User: The target is a DUF4265 domain-containing protein from Betaproteobacteria.

Target sequence: MEERTELAAHHHVGVAVDGATAGGVELVPAQPQTDGNWLLLRSPLYALQLAAGDTIRLADNEAGAFEVIARGGNVAVHFFLAESESDDLQATASAVNRLAPEIARLGGRLDGQTAGLIVYTVPVKAGFSAIENVLAAAVSEFPGAQWQYANVYDTTTGEPLRWWE

Starting binder: MPRRWSRGQRRARRRLLRLVRRIDRVIREAAARGEDGLLPVLPDGRVEVPRPATPEEKRRPRVVDSDELDDLPTFRVRALPPRR

Backbone model:
Amino acid sequence: MEERTELAAHHHVGVAVDGATAGGVELVPAQPQTDGNWLLLRSPLYALQLAAGDTIRLADNEAGAFEVIARGGNVAVHFFLAESESDDLQATASAVNRLAPEIARLGGRLDGQTAGLIVYTVPVKAGFSAIENVLAAAVSEFPGAQWQYANVYDTTTGEPLRWWE
Amino acid sequence: MPRRWSRGQRRARRRLLRLVRRIDRVIREAAARGEDGLLPVLPDGRVEVPRPATPEEKRRPRVVDSDELDDLPTFRVRALPPRR
């Protein structure tokens, strides 16, 4: 039982990160699918345009280039604490605990964190207004906090990607 | 519909890019010293000196929940050989 569980659960794929040089990939937990595709199990901390539940295909190089084959219906949210707290693991853990009930009410979850950066995965069905109300309240409670969606906008044009329609 | 890409969100995007560039520089410097392999990324964005993964790390780091993130790397990179 344990060996099968570990085998099924222990895949990671390297995905390209904007701002990193060639070979700078983020390893993301993933499940193999048919036809050589990968189902992402967590939203990445650093890589953009992706969220848990997305199915991707990797290019044949090791640079981490990918194509999104199908969306899993989740928005990935990057929530930054104030810059003065960017190296403060304890402040980050405290914010995670404080925000957990609000994120859970949206049907969301915590997918990752590092000092000063928290990544939430939230079903798009929760509605952008509800998500943004929670995030606005969070910024009010954590002065200097900033947030972004990782997978909602085209980074060149600034327009919504509209994959949720 | 989401609102248009706000100034606040663009500031957060730039902050992410600064963090990524800091991590990337550490990794490139390690690669220049011939230190490639699996590199744990510290919570403050620094990268530890490369070492072989322990058996424990090989068994566990690919499946983490939020309670275990501080004990396991959340950003791993592979350095490329230096270009000639």
């Amino acid at each position: 039982m344990e060996e099968r569980t570990e085998l099924a659960a222990h895949h990671h794929v390297g995905v390209a990160v904007d701002g990193a040089t060639a070979g700078g990939v983020e390893l993301v937990p993933a499940q193999p699918q048919t036809d050589g595709n990968w189902l992402l199990l967590r939203s990445p901390l650093y890589a953009l345009q992706l969220a848990a539940g997305d199915t991707i295909r990797l290019a044949d190089n090791e640079a981490g280039a990918f194509e999104v084959i199908a969306r899993g219906g989740n928005v990935a949210v990057h929530f930054f604490l104030a810059e003065s707290e960017s190296d403060d693991l304890q402040a980050t853990a405290s914010a995670v605990n404080r925000l957990a009930p609000e994120i859970a009410r949206l049907g969301g979850r915590l997918d990752g964190q590092t000092a000063g950066l928290i990544v939430y995965t939230v079903p798009v069905k929760a509605g952008f207004s509800a998500i943004e109300n929670v995030l606005a309240a969070a910024v009010s409670e954590f002065p200097g906090a900033q947030w972004q969606y990782a997978n909602v906008y085209d980074t060149t044009t600034g327009e919504p990607l509209r994959w949720w329609e | 519909m989401p609102r248009r890409w706000s100034r606040g969100q663009r500031r957060a995007r730039r902050r992410l890019l600064r963090l990524v560039r800091r991590i990337d520089r550490v990794i490139r410097e390690a690669a220049a010293r011939g230190e490639d392999g699996l590199l744990p990324v510290l919570p403050d964005g620094r990268v530890e000196v490369p070492r072989p993964a322990t058996p424990e790390e090989k068994r566990r780091p690919r499946v983490v929940d939020s309670d275990e993130l501080d004990d396991l790397p959340t950003f791993r990179v592979r350095a490329l050989p230096p270009r000639r």

All structures and binding changes here are computed, and none is confirmed by measurement.

Determine whether predicted binding rises after mutating the binder's Arg13 to Lys, Arg18 to Lys, Pro61 to Lys and Arg76 to Val.

Model: No, it stays flat, so the parent sequence stands. Both helix lysines give up contacts, with target Gln148 and Glu83 respectively. Val76 gains a backbone hydrogen bond to target Leu27, which may compensate.

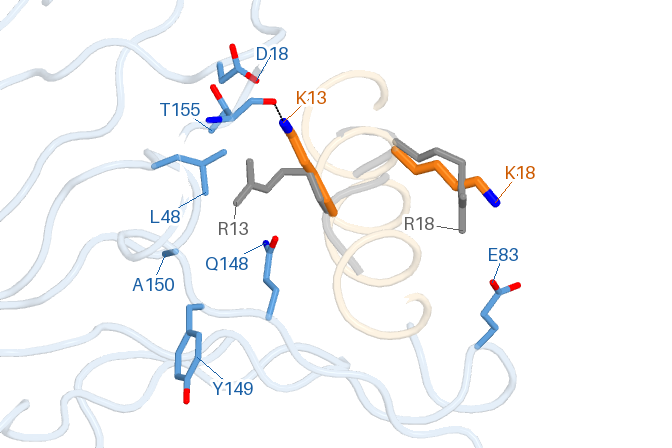
Arg13 to Lys and Arg18 to Lys near target Gln148 and Glu83, with old side chains gray, new ones orange and the target blue. In every panel, a dashed line is a polar contact in that particular model; the description keeps to bonds found in a majority of the models.

User: What is the predicted net effect of Arg11 to Phe, Ala12 to Ser, Asp24 to Glu and Arg59 to Lys?

Model: A large loss. In the parent's first helix, Ala12 nestles against target Trp147 and Asp24 hydrogen-bonds to target Thr21. The mutant cannot be placed reliably, so the cause is unclear.

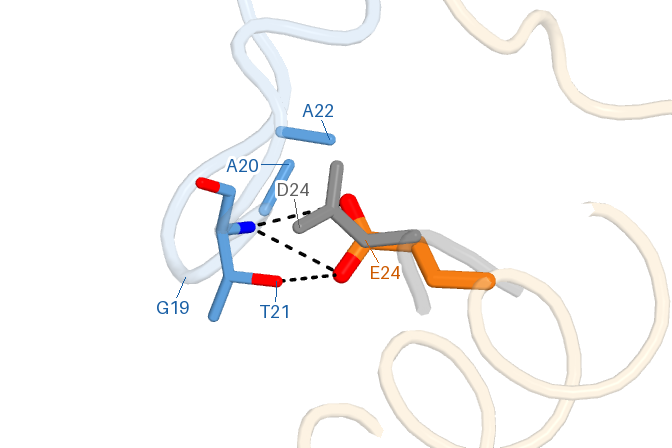
Asp24 to Glu near target Ala20 and Thr21.

User: Would Gln9 to Arg, Asp24 to Glu, Arg62 to Asn and Arg78 to Pro damage the interface?

Model: Yes, predicted binding suffers. Glu24 keeps its bonds to target Thr21, but Pro78 forfeits a salt bridge to target Glu62. The binder shifts, and Arg9 pairs with target Glu132 in place of binder Arg3.

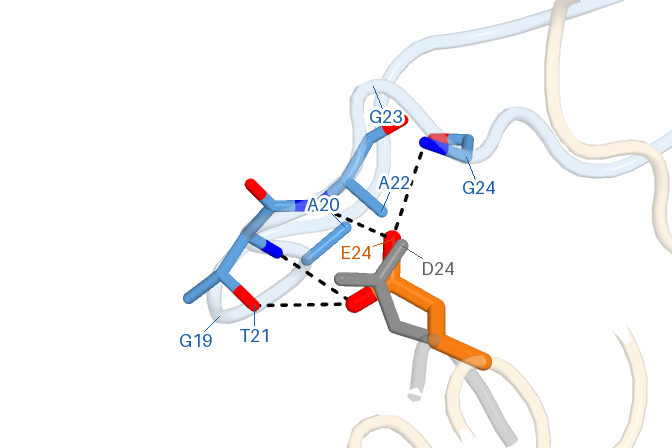
Asp24 to Glu near target Thr21, Ala22 and Gly24.

User: Does predicted binding rise after Arg15 to Tyr?

Model: No, it stays level. The binder moves and loses this helix position's hydrogen bonds to target Leu81, Ala82 and Gln146. Tyrosine still lies against target Phe80, which may be enough.

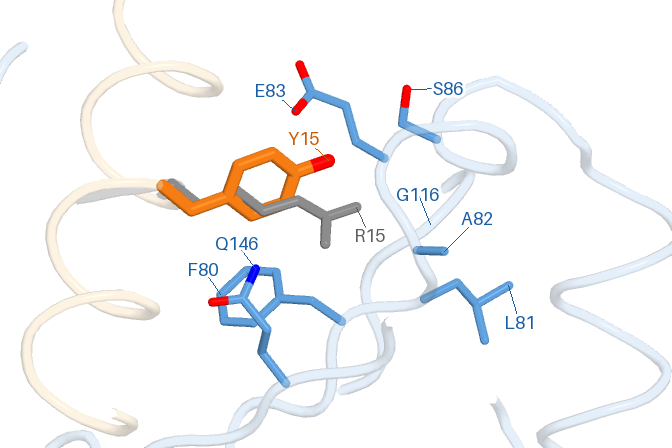
Arg15 to Tyr near target Phe80 and Glu83.

User: What net effect is expected from Trp5 to Gln?

Model: Essentially none. The binder shifts, and the smaller loop residue leaves target Thr155 and Gly158 but stays on Tyr153, so the large ring seems dispensable.

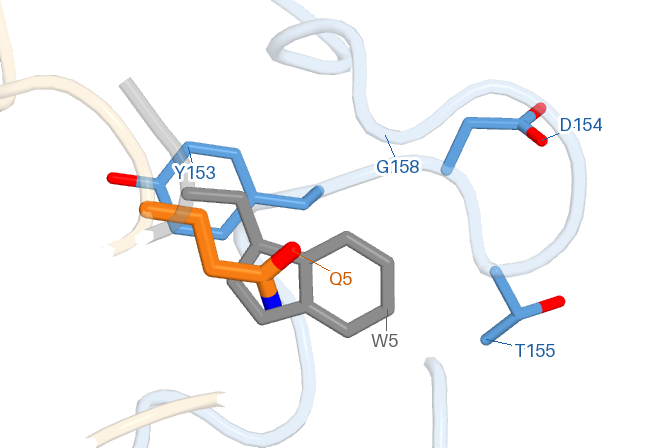
Trp5 to Gln near target Tyr153 and Thr155.

User: Do Arg15 to Ala, Arg22 to Asp, Arg28 to Lys and Leu42 to Pro harm the interface?

Model: Yes, binding is predicted to suffer. Ala15 retains only target Phe80, the binder slips, and its Arg18 loses the salt bridge to target Glu83. Proline might also disturb the binder's first strand, but no mutation is isolated.

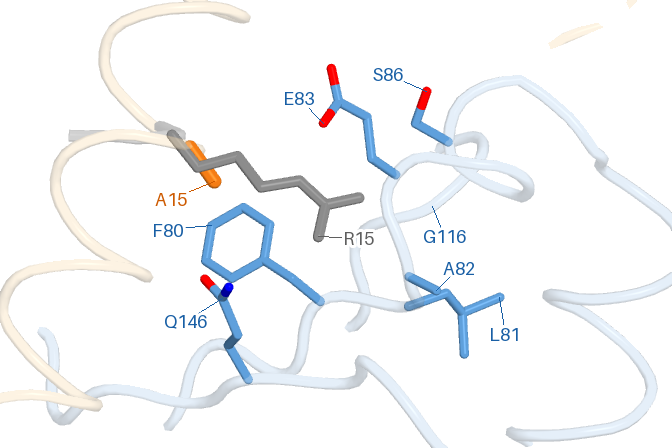
Arg15 to Ala near target Phe80 and Glu83.

User: Determine whether modelled binding rises after Arg13 to Glu, Leu16 to Trp, Val63 to Ile and Phe75 to Leu.

Model: No, it falls sharply. Leu16 fits among target Tyr46, Leu48, His78 and Phe80, where tryptophan loses His78 and may be too bulky. Leu75 largely gives up phenylalanine's packing on target Val17, Glu26 and Tyr46, while Glu13 brings negative charge near target Asp18. Any of these could contribute.

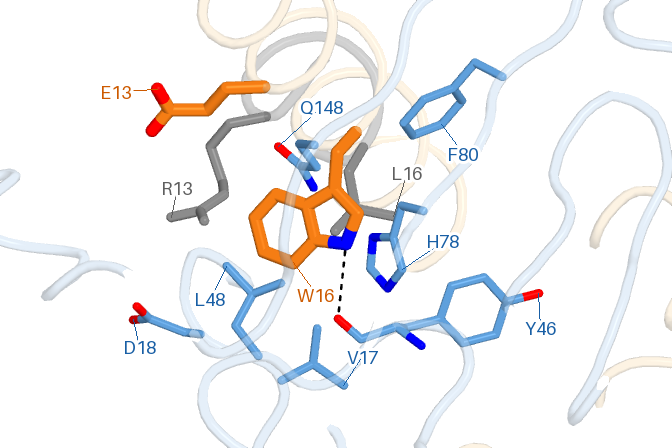
Leu16 to Trp and Arg13 to Glu near target Asp18, Tyr46 and Phe80.

User: What is the computed net effect of Arg4 to Phe, Gln9 to Asn, Asp24 to His and Pro50 to Val?

Model: A large loss. His24 lacks aspartate's hydrogen bonds to target Thr21, and Asn9 withdraws from target Trp147, where Phe4 now rests. The binder shifts and its N-terminal loop loosens, with no single cause identifiable.

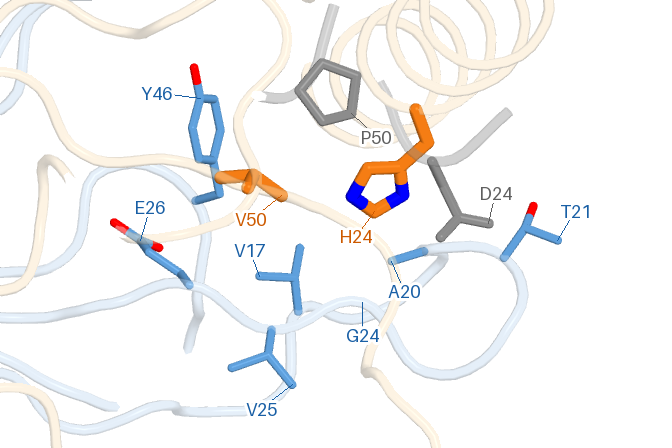
Asp24 to His and Pro50 to Val near target Thr21 and Tyr46.

User: Can you tell me whether Pro40 to Arg and Thr74 to Val damage the interface?

Model: No, predicted binding benefits, and this mutant becomes the parent sequence. Thr74 only grazed the target, whereas Val74 packs against target Leu27 and pairs with its backbone, as suits a hydrophobic, strand-favoring residue. Position 40 makes no lasting contact either way, though an indirect contribution is possible.

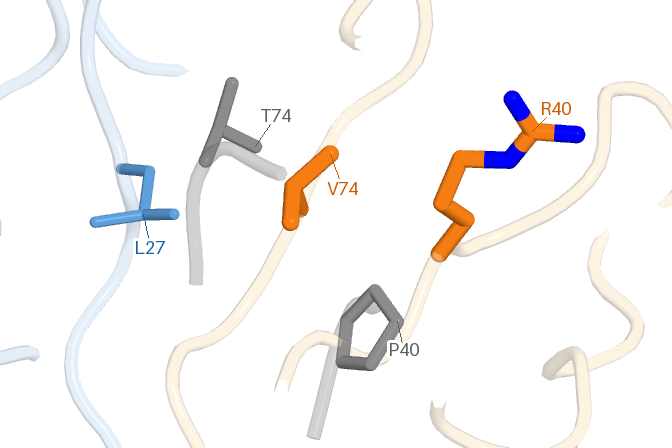
Thr74 to Val and Pro40 to Arg with target Leu27, the old binder overlaid on the new pose.

User: Does predicted binding rise after Gln9 to His, Leu42 to Ile, Val64 to Thr and Pro73 to Leu?

Model: No, it falls. His9 loses glutamine's hydrogen bond to target Tyr149, and Ile42 loses leucine's bond to target Thr114. Polar Thr64 no longer packs on target Leu27. These losses may outweigh Leu73's added contact with target Glu26.

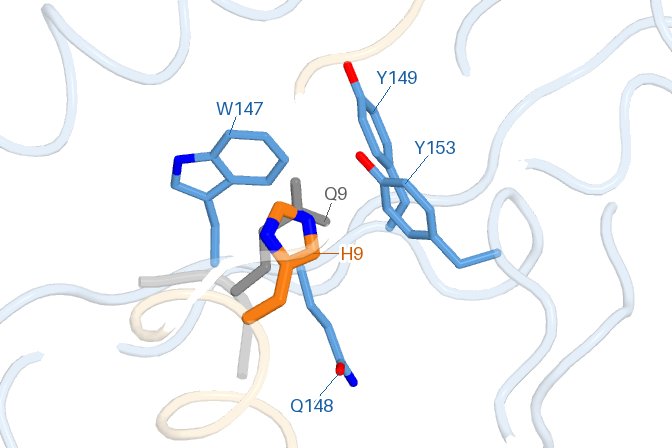
Gln9 to His near target Trp147 and Tyr149.

User: What net effect is predicted for Arg62 to Asn alone?

Model: No real change. In the current parent, this loop arginine bonds to several target backbone groups. Asparagine keeps the links to target Gly14 and Asn61, which apparently suffice.

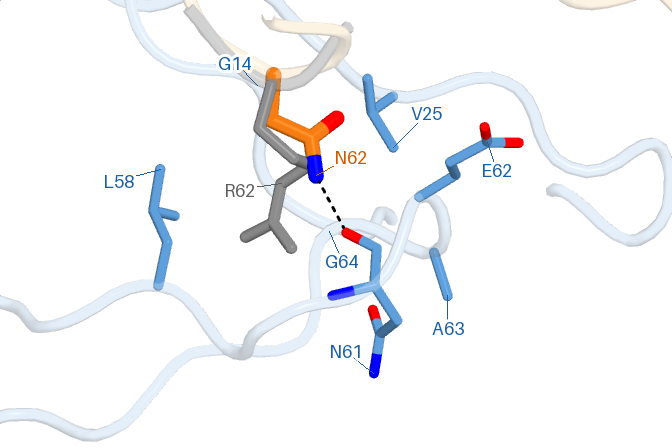
Arg62 to Asn near target Gly14 and Asn61.

User: Would Met1 to Tyr hurt the interface?

Model: No, binding is expected to hold. Tyrosine keeps the contact with target Arg162 and adds a hydrogen bond, which may be worth little at a chain end.

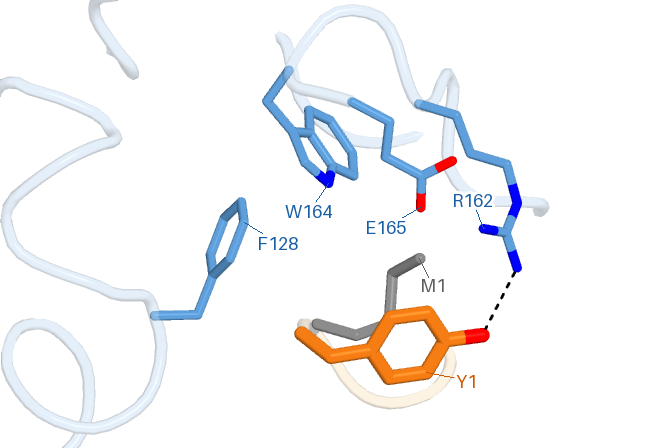
Met1 to Tyr near target Arg162.

User: Determine whether predicted binding rises with Met1 to Tyr plus Arg15 to Ala.

Model: No, it stays flat. Tyr1 now lies on target Phe128, Pro160 and Trp164, while Ala15 touches only target Phe80. Since Tyr1 alone is neutral, Arg15's hydrogen bonds again appear expendable.

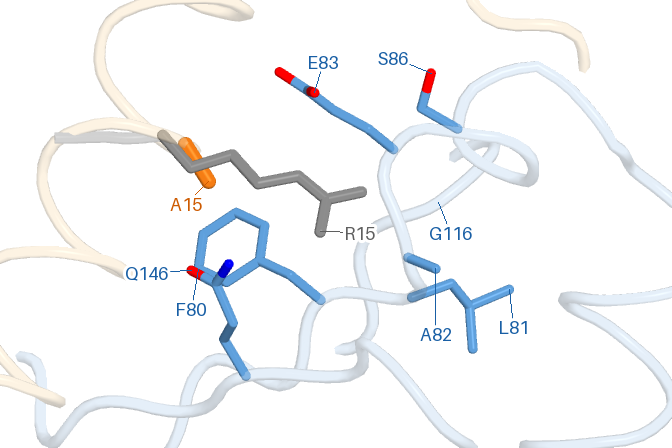
Arg15 to Ala near target Phe80 and Gln146.

User: What is the modelled net effect of Gln9 to Asn, Leu19 to Arg, Pro50 to Leu and Arg62 to Asn?

Model: A gain, making this the parent sequence. Leu19 touched target Tyr46, but the longer arginine stretches past target Phe80 and Leu117 to hydrogen-bond with the backbone of Ser86 and Ala115. That is a plausible, unproven source, since Asn9 sheds contacts, Leu50 makes no stable ones and Asn62 alone is neutral.

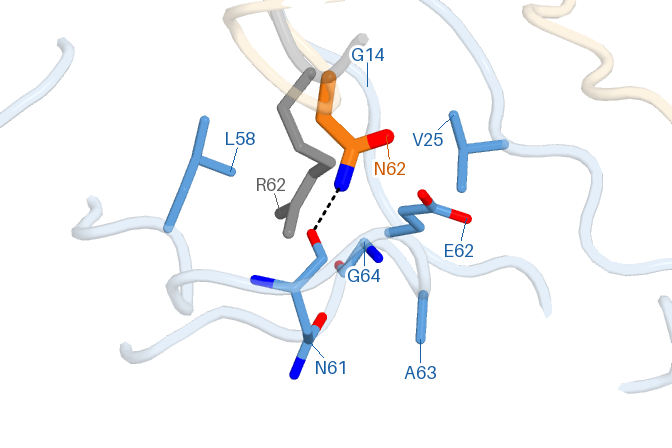
Arg62 to Asn near target Gly14 and Glu62.

User: Does Val77 to Phe damage the interface?

Model: No, it is predicted to help, and it joins the parent sequence. Neither residue at this strand position stays in touch with the target, so direct contacts cannot explain it. Elsewhere, binder Val41 and Asp67 gain contact with target Thr114 and His10 respectively, perhaps through a subtle change in the fold.

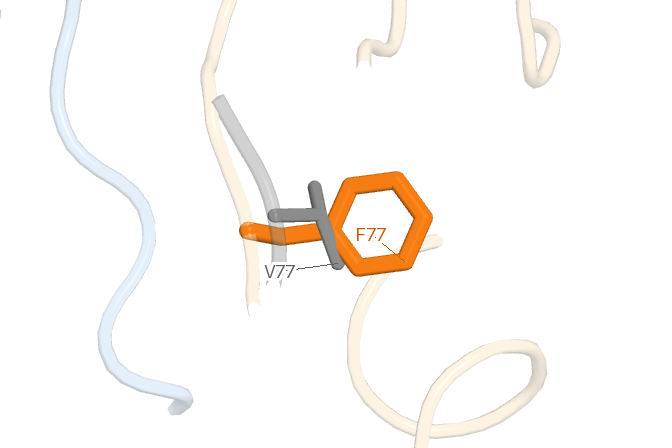
Val77 to Phe, with no target residue close enough to draw.

User: Does computed binding rise after Arg13 to Lys and Val64 to Ile?

Model: No, it is about the same. Lys13 leaves target Leu48 but preserves the parent's salt bridge to target Asp18. Ile64, like valine, pairs with target His12 and packs on Leu27.

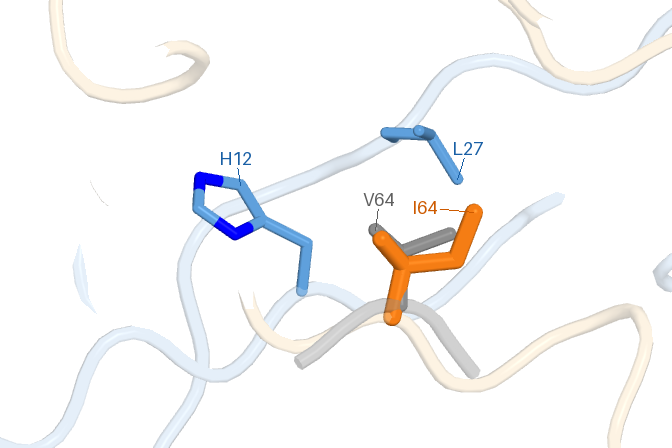
Val64 to Ile near target His12 and Leu27.

User: What net effect is expected from Asp65 to Arg?

Model: None to speak of. This strand residue loses its hydrogen bond to target His11 but still rests against it, so its charge seems unimportant.

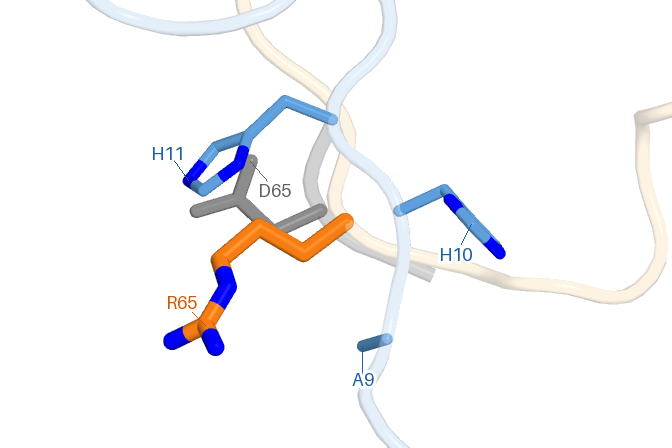
Asp65 to Arg near target His11.

User: Which design is best overall, and what does this target want?

Model: The best carries Gln9 to Asn, Leu19 to Arg, Pro40 to Arg, Pro50 to Leu, Arg62 to Asn, Thr74 to Val and Val77 to Phe. It is predicted to bind far better than the start, with a confidently modelled interface.

Final binder: MPRRWSRGNRRARRRLLRRVRRIDRVIREAAARGEDGLLRVLPDGRVEVLRPATPEEKRRPNVVDSDELDDLPVFRFRALPPRR

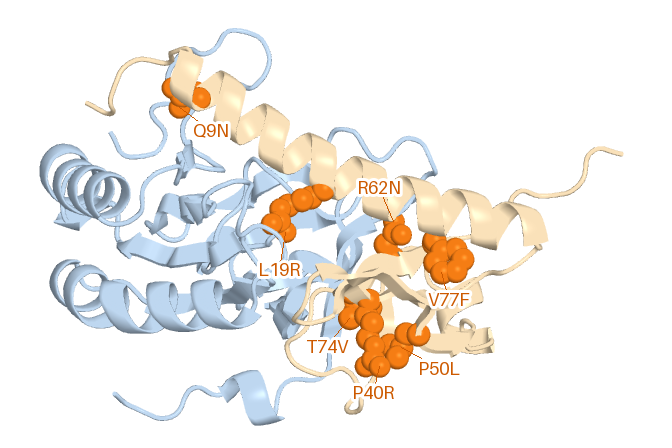
The final complex, target pale blue and binder pale orange, with mutated side chains as orange spheres.

The predictions favor a binder helix with hydrophobic Leu16, Val20 and Ile23 around target Tyr46. Flanking them are a positive residue at 13 for target Asp18, Arg19 reaching the target backbone, and Asp24 bonding to target Thr21.

They also favor backbone pairing from binder positions 62, 64, 74 and 76 to target Gly14, His12, Leu27 and Val25 respectively. Valine or isoleucine suits 64, valine suits 74, and Phe75 covers target Val17 and Tyr46. Phe77 helps without direct contact, while binder positions 1, 5, 15 and 65 tolerate the changes tried.

Mutations to treat warily include extra bulk at 16, negative charge at 13, a smaller residue at 75 and replacing Asp24 or Leu42. Each appears only in combinations predicted to bind worse, so its individual cost remains uncertain.